# Tuning a nanobody against a Saccharopolyspora SseB domain protein

A phenylalanine on one of the target's helices is the landmark of this site, with acidic residues beside it and hydrophobic side chains nearby. The target is an SseB N-terminal domain-containing protein from Saccharopolyspora, and the binder is a nanobody.

Target sequence: MPEEPELVVVAERARRSEAGSRAVFKALARSYLYARTSEDAPLLHVADLGERGRWASVFSTRERLAATIGECDAIGMPGMDFLEFVPTGVGLVLDPRDPHALPCRRTCSTRRPQPSA

Starting nanobody: EVQLVESGGGLVQPGGSLRLSCAASGSISSALYTAWYRQAPGKGRELVAGINRYGSINYADSVKGRFTISRDNAKNTLYLQMNSLRPEDTAVYYCAFPYRSSSGDGVLLYWGQGTLVTVSS

Co-folded model of the target and the binder:
Amino acid sequence: MPEEPELVVVAERARRSEAGSRAVFKALARSYLYARTSEDAPLLHVADLGERGRWASVFSTRERLAATIGECDAIGMPGMDFLEFVPTGVGLVLDPRDPHALPCRRTCSTRRPQPSA
Amino acid sequence: EVQLVESGGGLVQPGGSLRLSCAASGSISSALYTAWYRQAPGKGRELVAGINRYGSINYADSVKGRFTISRDNAKNTLYLQMNSLRPEDTAVYYCAFPYRSSSGDGVLLYWGQGTLVTVSS
């Protein structure tokens, strides 16, 4: 019986270029995801890395969240509901302190419209 | 801003039932998610049950078949019917509603003050 959850298996495959963005986001939606909360901050803490983009961390387990950020208030929910919270243009980093860590960005599948840009 | 007030907690014997209510000062139907969490002494808060904006329900494995979440949009109230209670269900129960911020680029989470449920002989 496999002990690794689907999301971790898909993330490992994506790191090896054996799974694409669609498979990753399907796995995220099927999974239970955790994010930090606080009274003074929005549900997602977005890091603005300039030209590297804007990113937020998401965690596959509460334990991985705690190992990365320390003990804090956290909220867990089904991934399909969590993904509706993510602002447009913000990428996700799954489990950033784990060997399967994976940056995930939902790209707009429409062509970038700057024909003059 | 939304205020949430939980009620219905108390002392009950194993096998007993309680019904929790969470009254919201704002529209419950506009929340992104409506959920009950619980916190036992010395532990973090954990999801018990939630209803998403489309009406789909999720339960923690430890409560499936025993607890029922429901909501009444006209009364702006979220409910948790708890049956077949066990000592392990002893906790402070909180309702939580994330809303999209007024700027549209964030999510604000509102909690109630909690209601204590004690399951003990």

All structures and binding effects here are predicted by computation, and none is measured in a laboratory. Numbering runs sequentially along each chain, without an antibody scheme.

Initially, binder Leu32, Pro98 and Val107 surround that phenylalanine, target Phe85, while CDR2 faces target Asp81 and Glu84. Every substitution is made in the incumbent, meaning the best binder so far, and judged against it.

## Step 1: p.Arg53Phe

Binder Arg53, in CDR2, forms a salt bridge with target Glu84. Changing it to phenylalanine loosens the predicted grip. No reliable pose emerges, so the cause could be either the lost charge or a bulky ring beside an acidic surface.

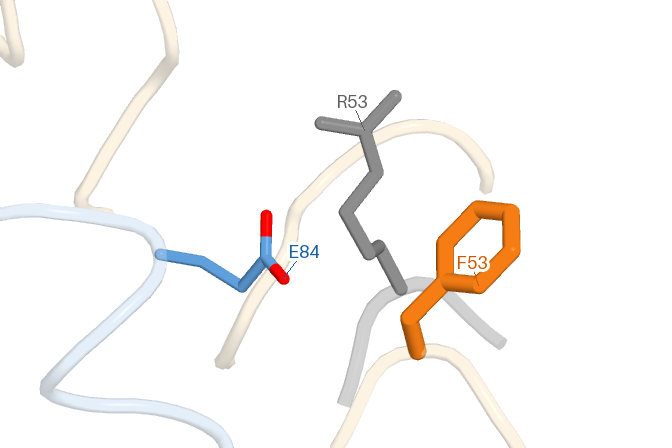
The p.Arg53Phe substitution near target Glu84, with the old side chain gray, the new one orange and target residues blue. In every panel, a dashed line is a polar contact in that particular model; the text counts only contacts that most of the models share.

## Step 2: p.Asn52Glu/p.Tyr54Asp

In CDR2, Asn52 rests against target Asp81 and hydrogen-bonds to it, while Tyr54 hydrogen-bonds to target Glu84. Predicted binding after this pair is much weaker. The pose is uncertain. Repulsion between the new carboxylates and the target's is plausible, but neither substitution can be singled out.

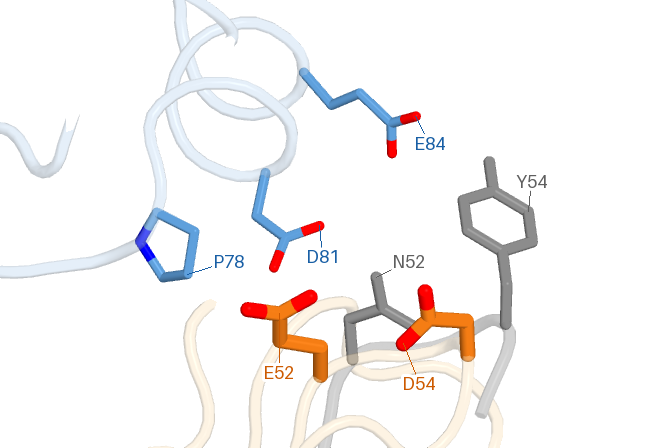
The p.Asn52Glu/p.Tyr54Asp pair with target Pro78, Asp81 and Glu84.

## Step 3: p.Asn52Tyr

Binder Asn52, the partner of target Asp81, now changes alone. With tyrosine there, the binder is expected to fall far behind the incumbent. It has no dependable pose. No charge is added, so the likely difficulty is fitting a large ring where a short amide sits.

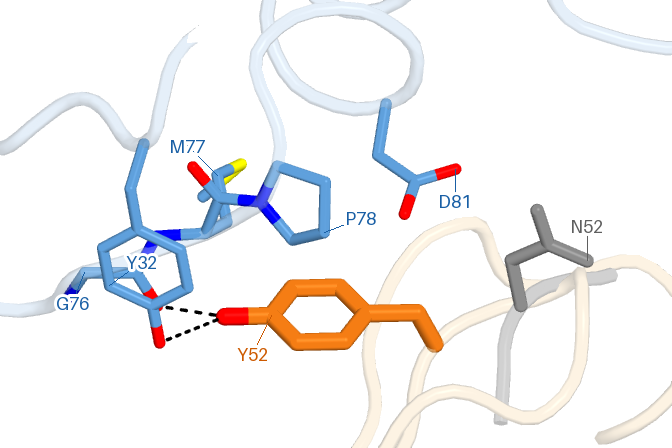
The p.Asn52Tyr substitution with target Met77, Pro78 and Asp81.

## Step 4: p.Arg53Ser

Serine replaces binder Arg53, again removing the salt bridge to target Glu84. The prediction puts this variant about level with the incumbent, which stays. Ser53 makes no lasting target contact. The bridge therefore looks dispensable, and the setback in step 1 probably comes from the phenylalanine itself.

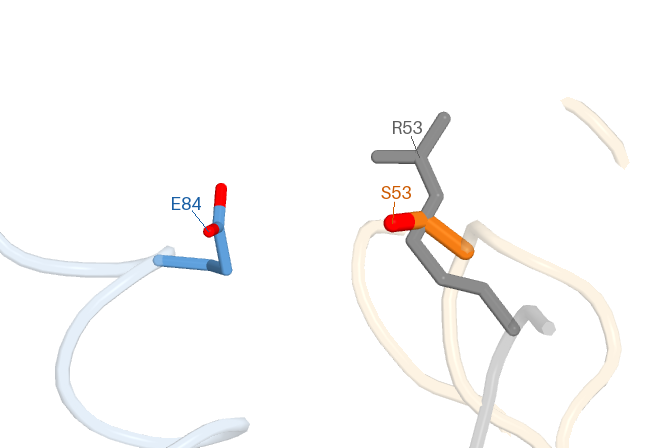
The p.Arg53Ser substitution beside target Glu84.

## Step 5: p.Tyr33Lys/p.Leu109Asn

Tyr33 in CDR1 lies against target Met77 and Asp81, and Leu109 in CDR3 against target Ile75. Replacing both loosens the modelled grip sharply. No trustworthy pose results. Trading nonpolar surface for polar groups probably costs packing, though each substitution's share is unknown.

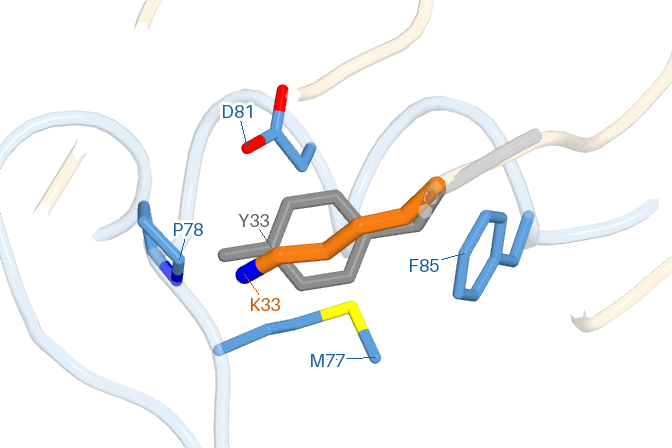
The p.Tyr33Lys substitution, laid onto the earlier design's pose, with target Met77, Pro78, Asp81 and Phe85.

## Step 6: p.Val107Thr

Val107 in CDR3 shares a backbone hydrogen bond with target Leu43 and nestles against target Leu43 and Phe85. Computed binding with threonine is weaker, and the new contacts are unresolved. Threonine has nearly valine's shape, which suggests that this greasy spot tolerates a hydroxyl poorly.

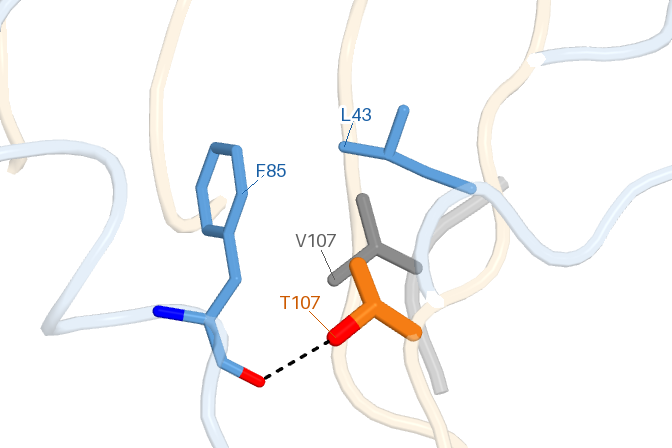
The p.Val107Thr substitution with target Leu43 and Phe85.

## Step 7: p.Pro98Tyr

Pro98 in CDR3 touches target Phe85. With tyrosine in its place, the binder is predicted to outbind the incumbent by a wide margin, and the substitution is carried forward. Binder Tyr98 keeps the old contact and also reaches target Leu43 and Ile75. Its ring probably fills hydrophobic space that proline leaves open.

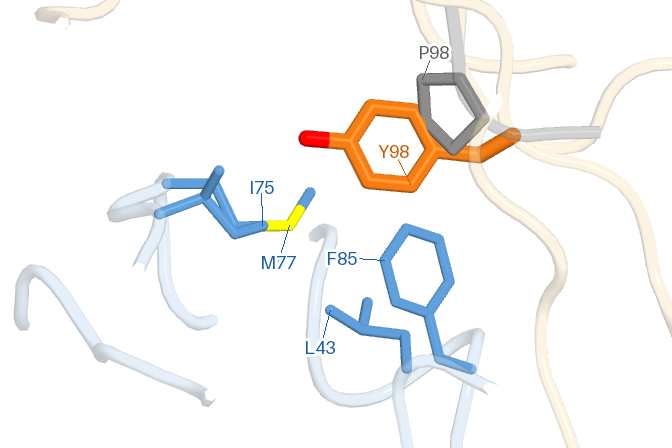
The p.Pro98Tyr substitution among target Leu43, Ile75, Met77 and Phe85.

## Step 8: p.Tyr33Arg/p.Asn58Asp

Binder Tyr33 now contacts target Met77, Asp81 and Phe85, while Asn58 in CDR2 touches target Pro78. Predicted binding after the pair is stronger, so both join the incumbent.

Binder Arg33 still lies along target Met77 and Phe85, and adds a salt bridge to target Asp81 and a hydrogen bond to the backbone of target Gly76. Binder Asp58 hydrogen-bonds to target Tyr32 and rests against it and Pro78. The pose also shifts: the backbones of binder framework residues Gly44 and Arg45 bond to target Glu71 and Asp73, respectively. Meanwhile, binder Arg100 loses its bond to the backbone of target Glu84, and binder Trp111 leaves target Ile75.

Arginine's nonpolar stem and charged tip seem well matched to this mixed surface, but the gain belongs to the pair.

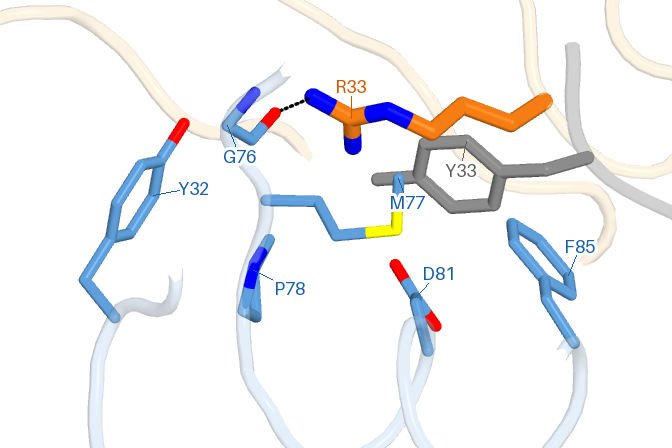
The p.Tyr33Arg substitution with target Gly76, Met77, Asp81 and Phe85.

## Step 9: p.Tyr54Asp

In the current incumbent, binder Tyr54 has no persistent target contact. The aspartate variant is predicted to bind far more loosely. It cannot be placed reliably, and lost contacts do not explain the drop. Extra negative charge near the target's acidic helix might, which would also fit step 2.

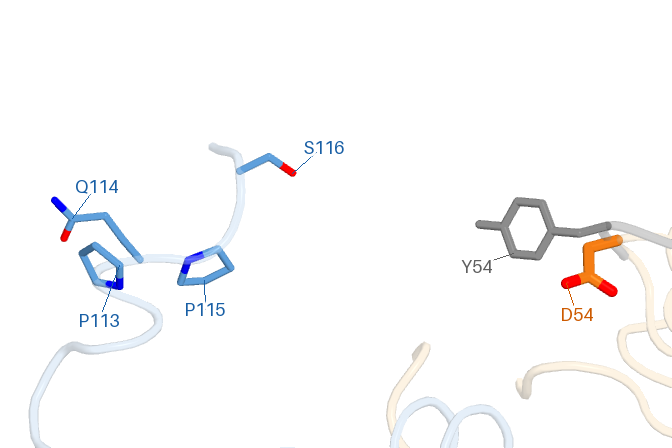
The p.Tyr54Asp substitution with target Pro113, Gln114, Pro115 and Ser116.

## Step 10: p.Leu109Asp

Binder Leu109 now leans on target Leu43. Changing it to aspartate greatly loosens the predicted grip. Asp109 hydrogen-bonds to target Thr37 instead, and the pose shifts. The hydrogen bonds gained in step 8 to target Gly76, Glu71 and Asp73 disappear, and binder Asp58 approaches the like charge of target Asp81. The new polar contact apparently cannot repay these costs.

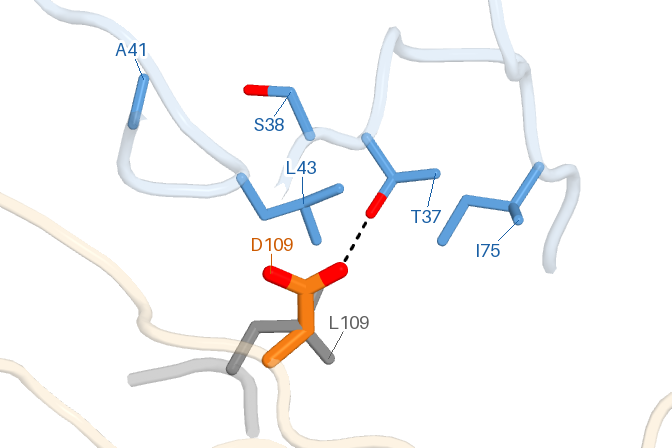
The p.Leu109Asp substitution with target Thr37, Ala41, Leu43 and Ile75.

## Step 11: p.Arg33Phe/p.Leu108Val

Binder Arg33 engages target Gly76, Met77, Asp81 and Phe85, and Leu108 in CDR3 touches target Ala41. Computed binding after this pair is much weaker, with no convincing pose. Phenylalanine cannot supply arginine's salt bridge or side-chain hydrogen bond, a plausible cause, although the shorter valine may contribute.

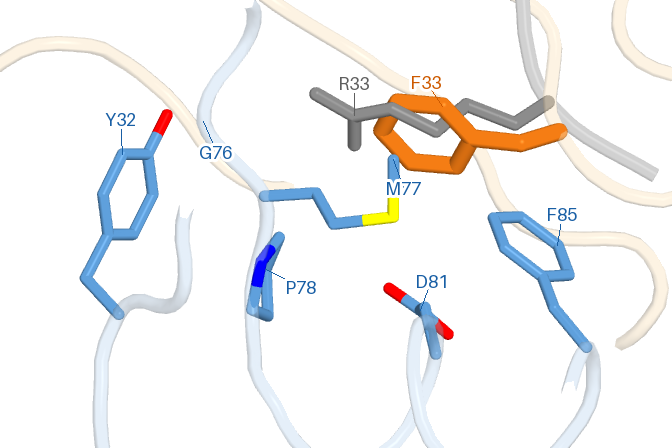
The p.Arg33Phe substitution with target Gly76, Met77, Asp81 and Phe85.

## Step 12: p.Leu32Trp

Leu32 in CDR1 sits against target Phe85. With tryptophan there, the binder is expected to underperform the incumbent. Trp32 spreads across target Met77, Asp81, Glu84 and Phe85, but binder Asp105 loses its hydrogen bond and packing with target Thr88. The larger ring may gain local contact at CDR3's expense.

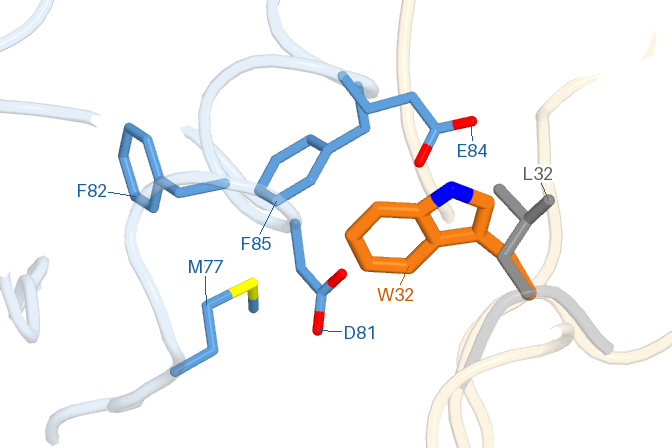
The p.Leu32Trp substitution with target Met77, Asp81, Glu84 and Phe85.

## Step 13: p.Tyr98Leu

Binder Tyr98 currently fits against target Leu43, Met77 and Phe85. The prediction for leucine is a looser binder. Leu98 misses target Met77, the hydrogen bonds from binder Arg33, Gly44 and Arg45 to target Gly76, Glu71 and Asp73 are lost, and binder Asp58 nears target Asp81. Being hydrophobic seems insufficient to hold this arrangement.

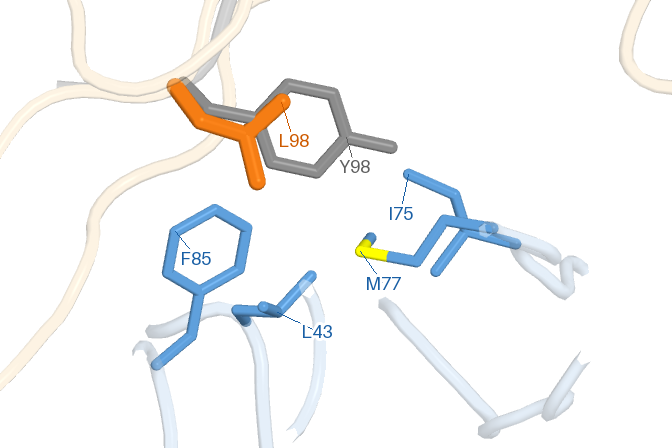
The p.Tyr98Leu substitution among target Leu43, Ile75, Met77 and Phe85.

## Step 14: p.Tyr98Phe

This substitution removes only the hydroxyl from binder Tyr98, which contacts target Leu43, Met77 and Phe85. The modelled grip loosens. Phe98 retains those partners and adds target Ile75, yet the same hydrogen bonds vanish as in step 13, and the same acids draw together. The hydroxyl seems to support the pose, though it has no evident bonding partner on the target to explain why.

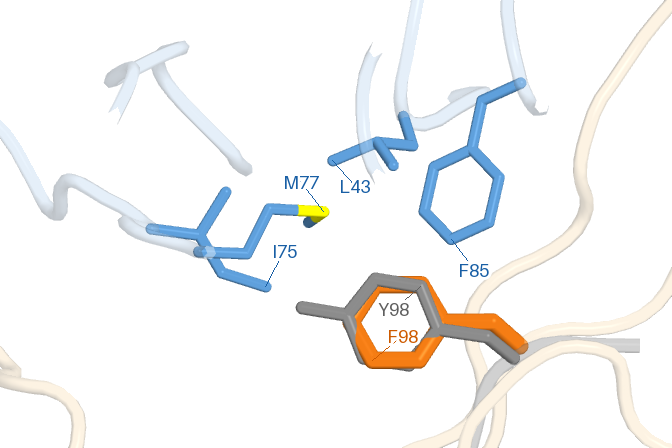
The p.Tyr98Phe substitution among target Leu43, Ile75, Met77 and Phe85.

## Step 15: p.Ser102Gly

Ser102 in CDR3 has no stable contact with the target. With glycine there, the binder is predicted to outbind the incumbent, and the substitution is kept. Gly102 makes no lasting contact either, but binder Leu109 gains a backbone-to-backbone hydrogen bond with target Ala41. Glycine's wider range of backbone angles may let the loop settle more comfortably.

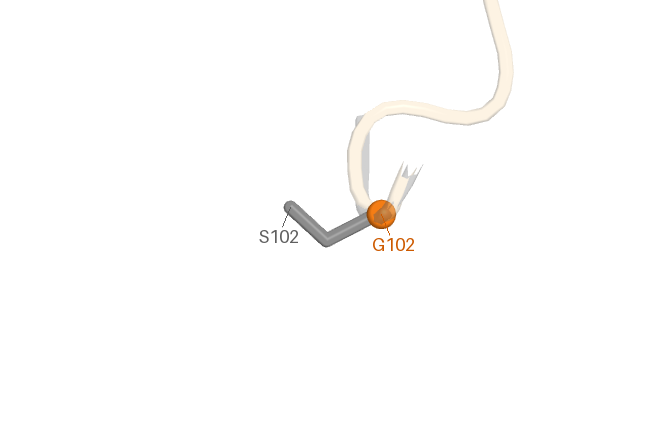
The p.Ser102Gly substitution, with no target residue close enough to draw.

## Step 16: p.Leu109Phe

Binder Leu109 now combines that backbone bond to target Ala41 with packing against target Leu43. The phenylalanine variant is predicted to bind far more loosely, so the incumbent stays.

Phe109 touches target Ala41, Pro42 and Leu43, and binder Glu46 gains a salt bridge to target Arg62. However, the backbone bond to target Ala41 is gone, as are hydrogen bonds from binder Tyr37 and Arg45 to target Gly76 and Arg62. Binder Asp58 again nears target Asp81. The ring is probably too bulky to preserve the surrounding fit.

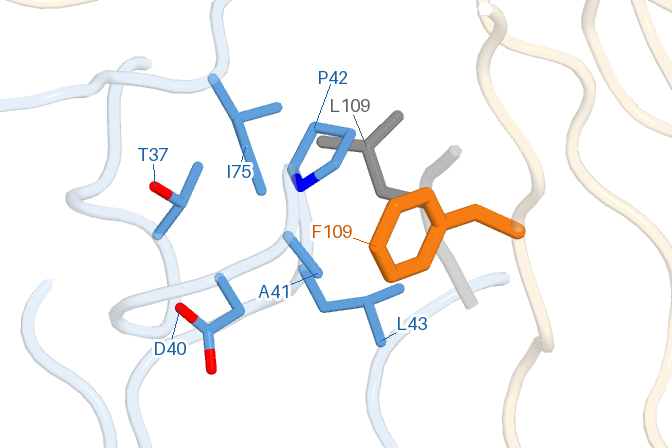
The p.Leu109Phe substitution with target Ala41, Pro42 and Leu43.

## The resulting design and what the target wants

The best design carries p.Tyr33Arg/p.Asn58Asp/p.Pro98Tyr/p.Ser102Gly and is predicted to bind far better than the starting nanobody.

Final nanobody: EVQLVESGGGLVQPGGSLRLSCAASGSISSALRTAWYRQAPGKGRELVAGINRYGSIDYADSVKGRFTISRDNAKNTLYLQMNSLRPEDTAVYYCAFYYRSGSGDGVLLYWGQGTLVTVSS

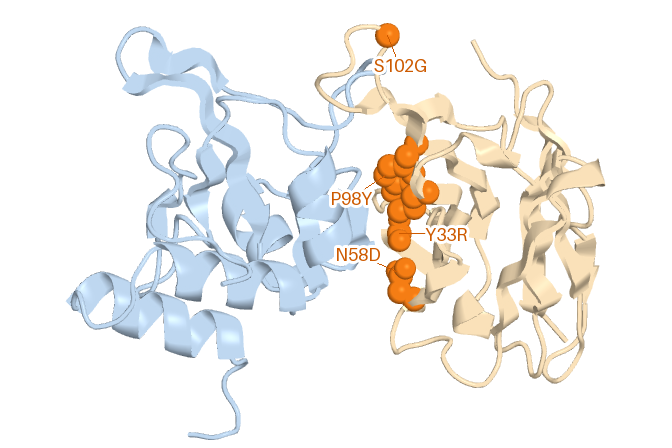
The whole final complex, with the target pale blue, the binder pale orange and side chains that differ from the start as orange spheres.

The predictions favor a closely fitted cover over target Leu43, Met77 and Phe85. On the binder, that means tyrosine at 98, ahead of proline, leucine or phenylalanine, supported by the moderately sized aliphatic residues Leu32, Val107 and Leu109.

Around that core, they favor binder Arg33 and Asp58 together, facing target Asp81 and Tyr32, along with the compact binder Asn52. Glycine at binder position 102 appears to help indirectly, and position 53 accepts serine as well as arginine.

They disfavor aspartate at binder position 54, polar replacements at 107 or 109, and the aromatic rings tried at 32, 52, 53 and 109. A side chain that touches more of the target can still weaken predicted binding when hydrogen bonds elsewhere are lost, so judge each substitution across the whole interface.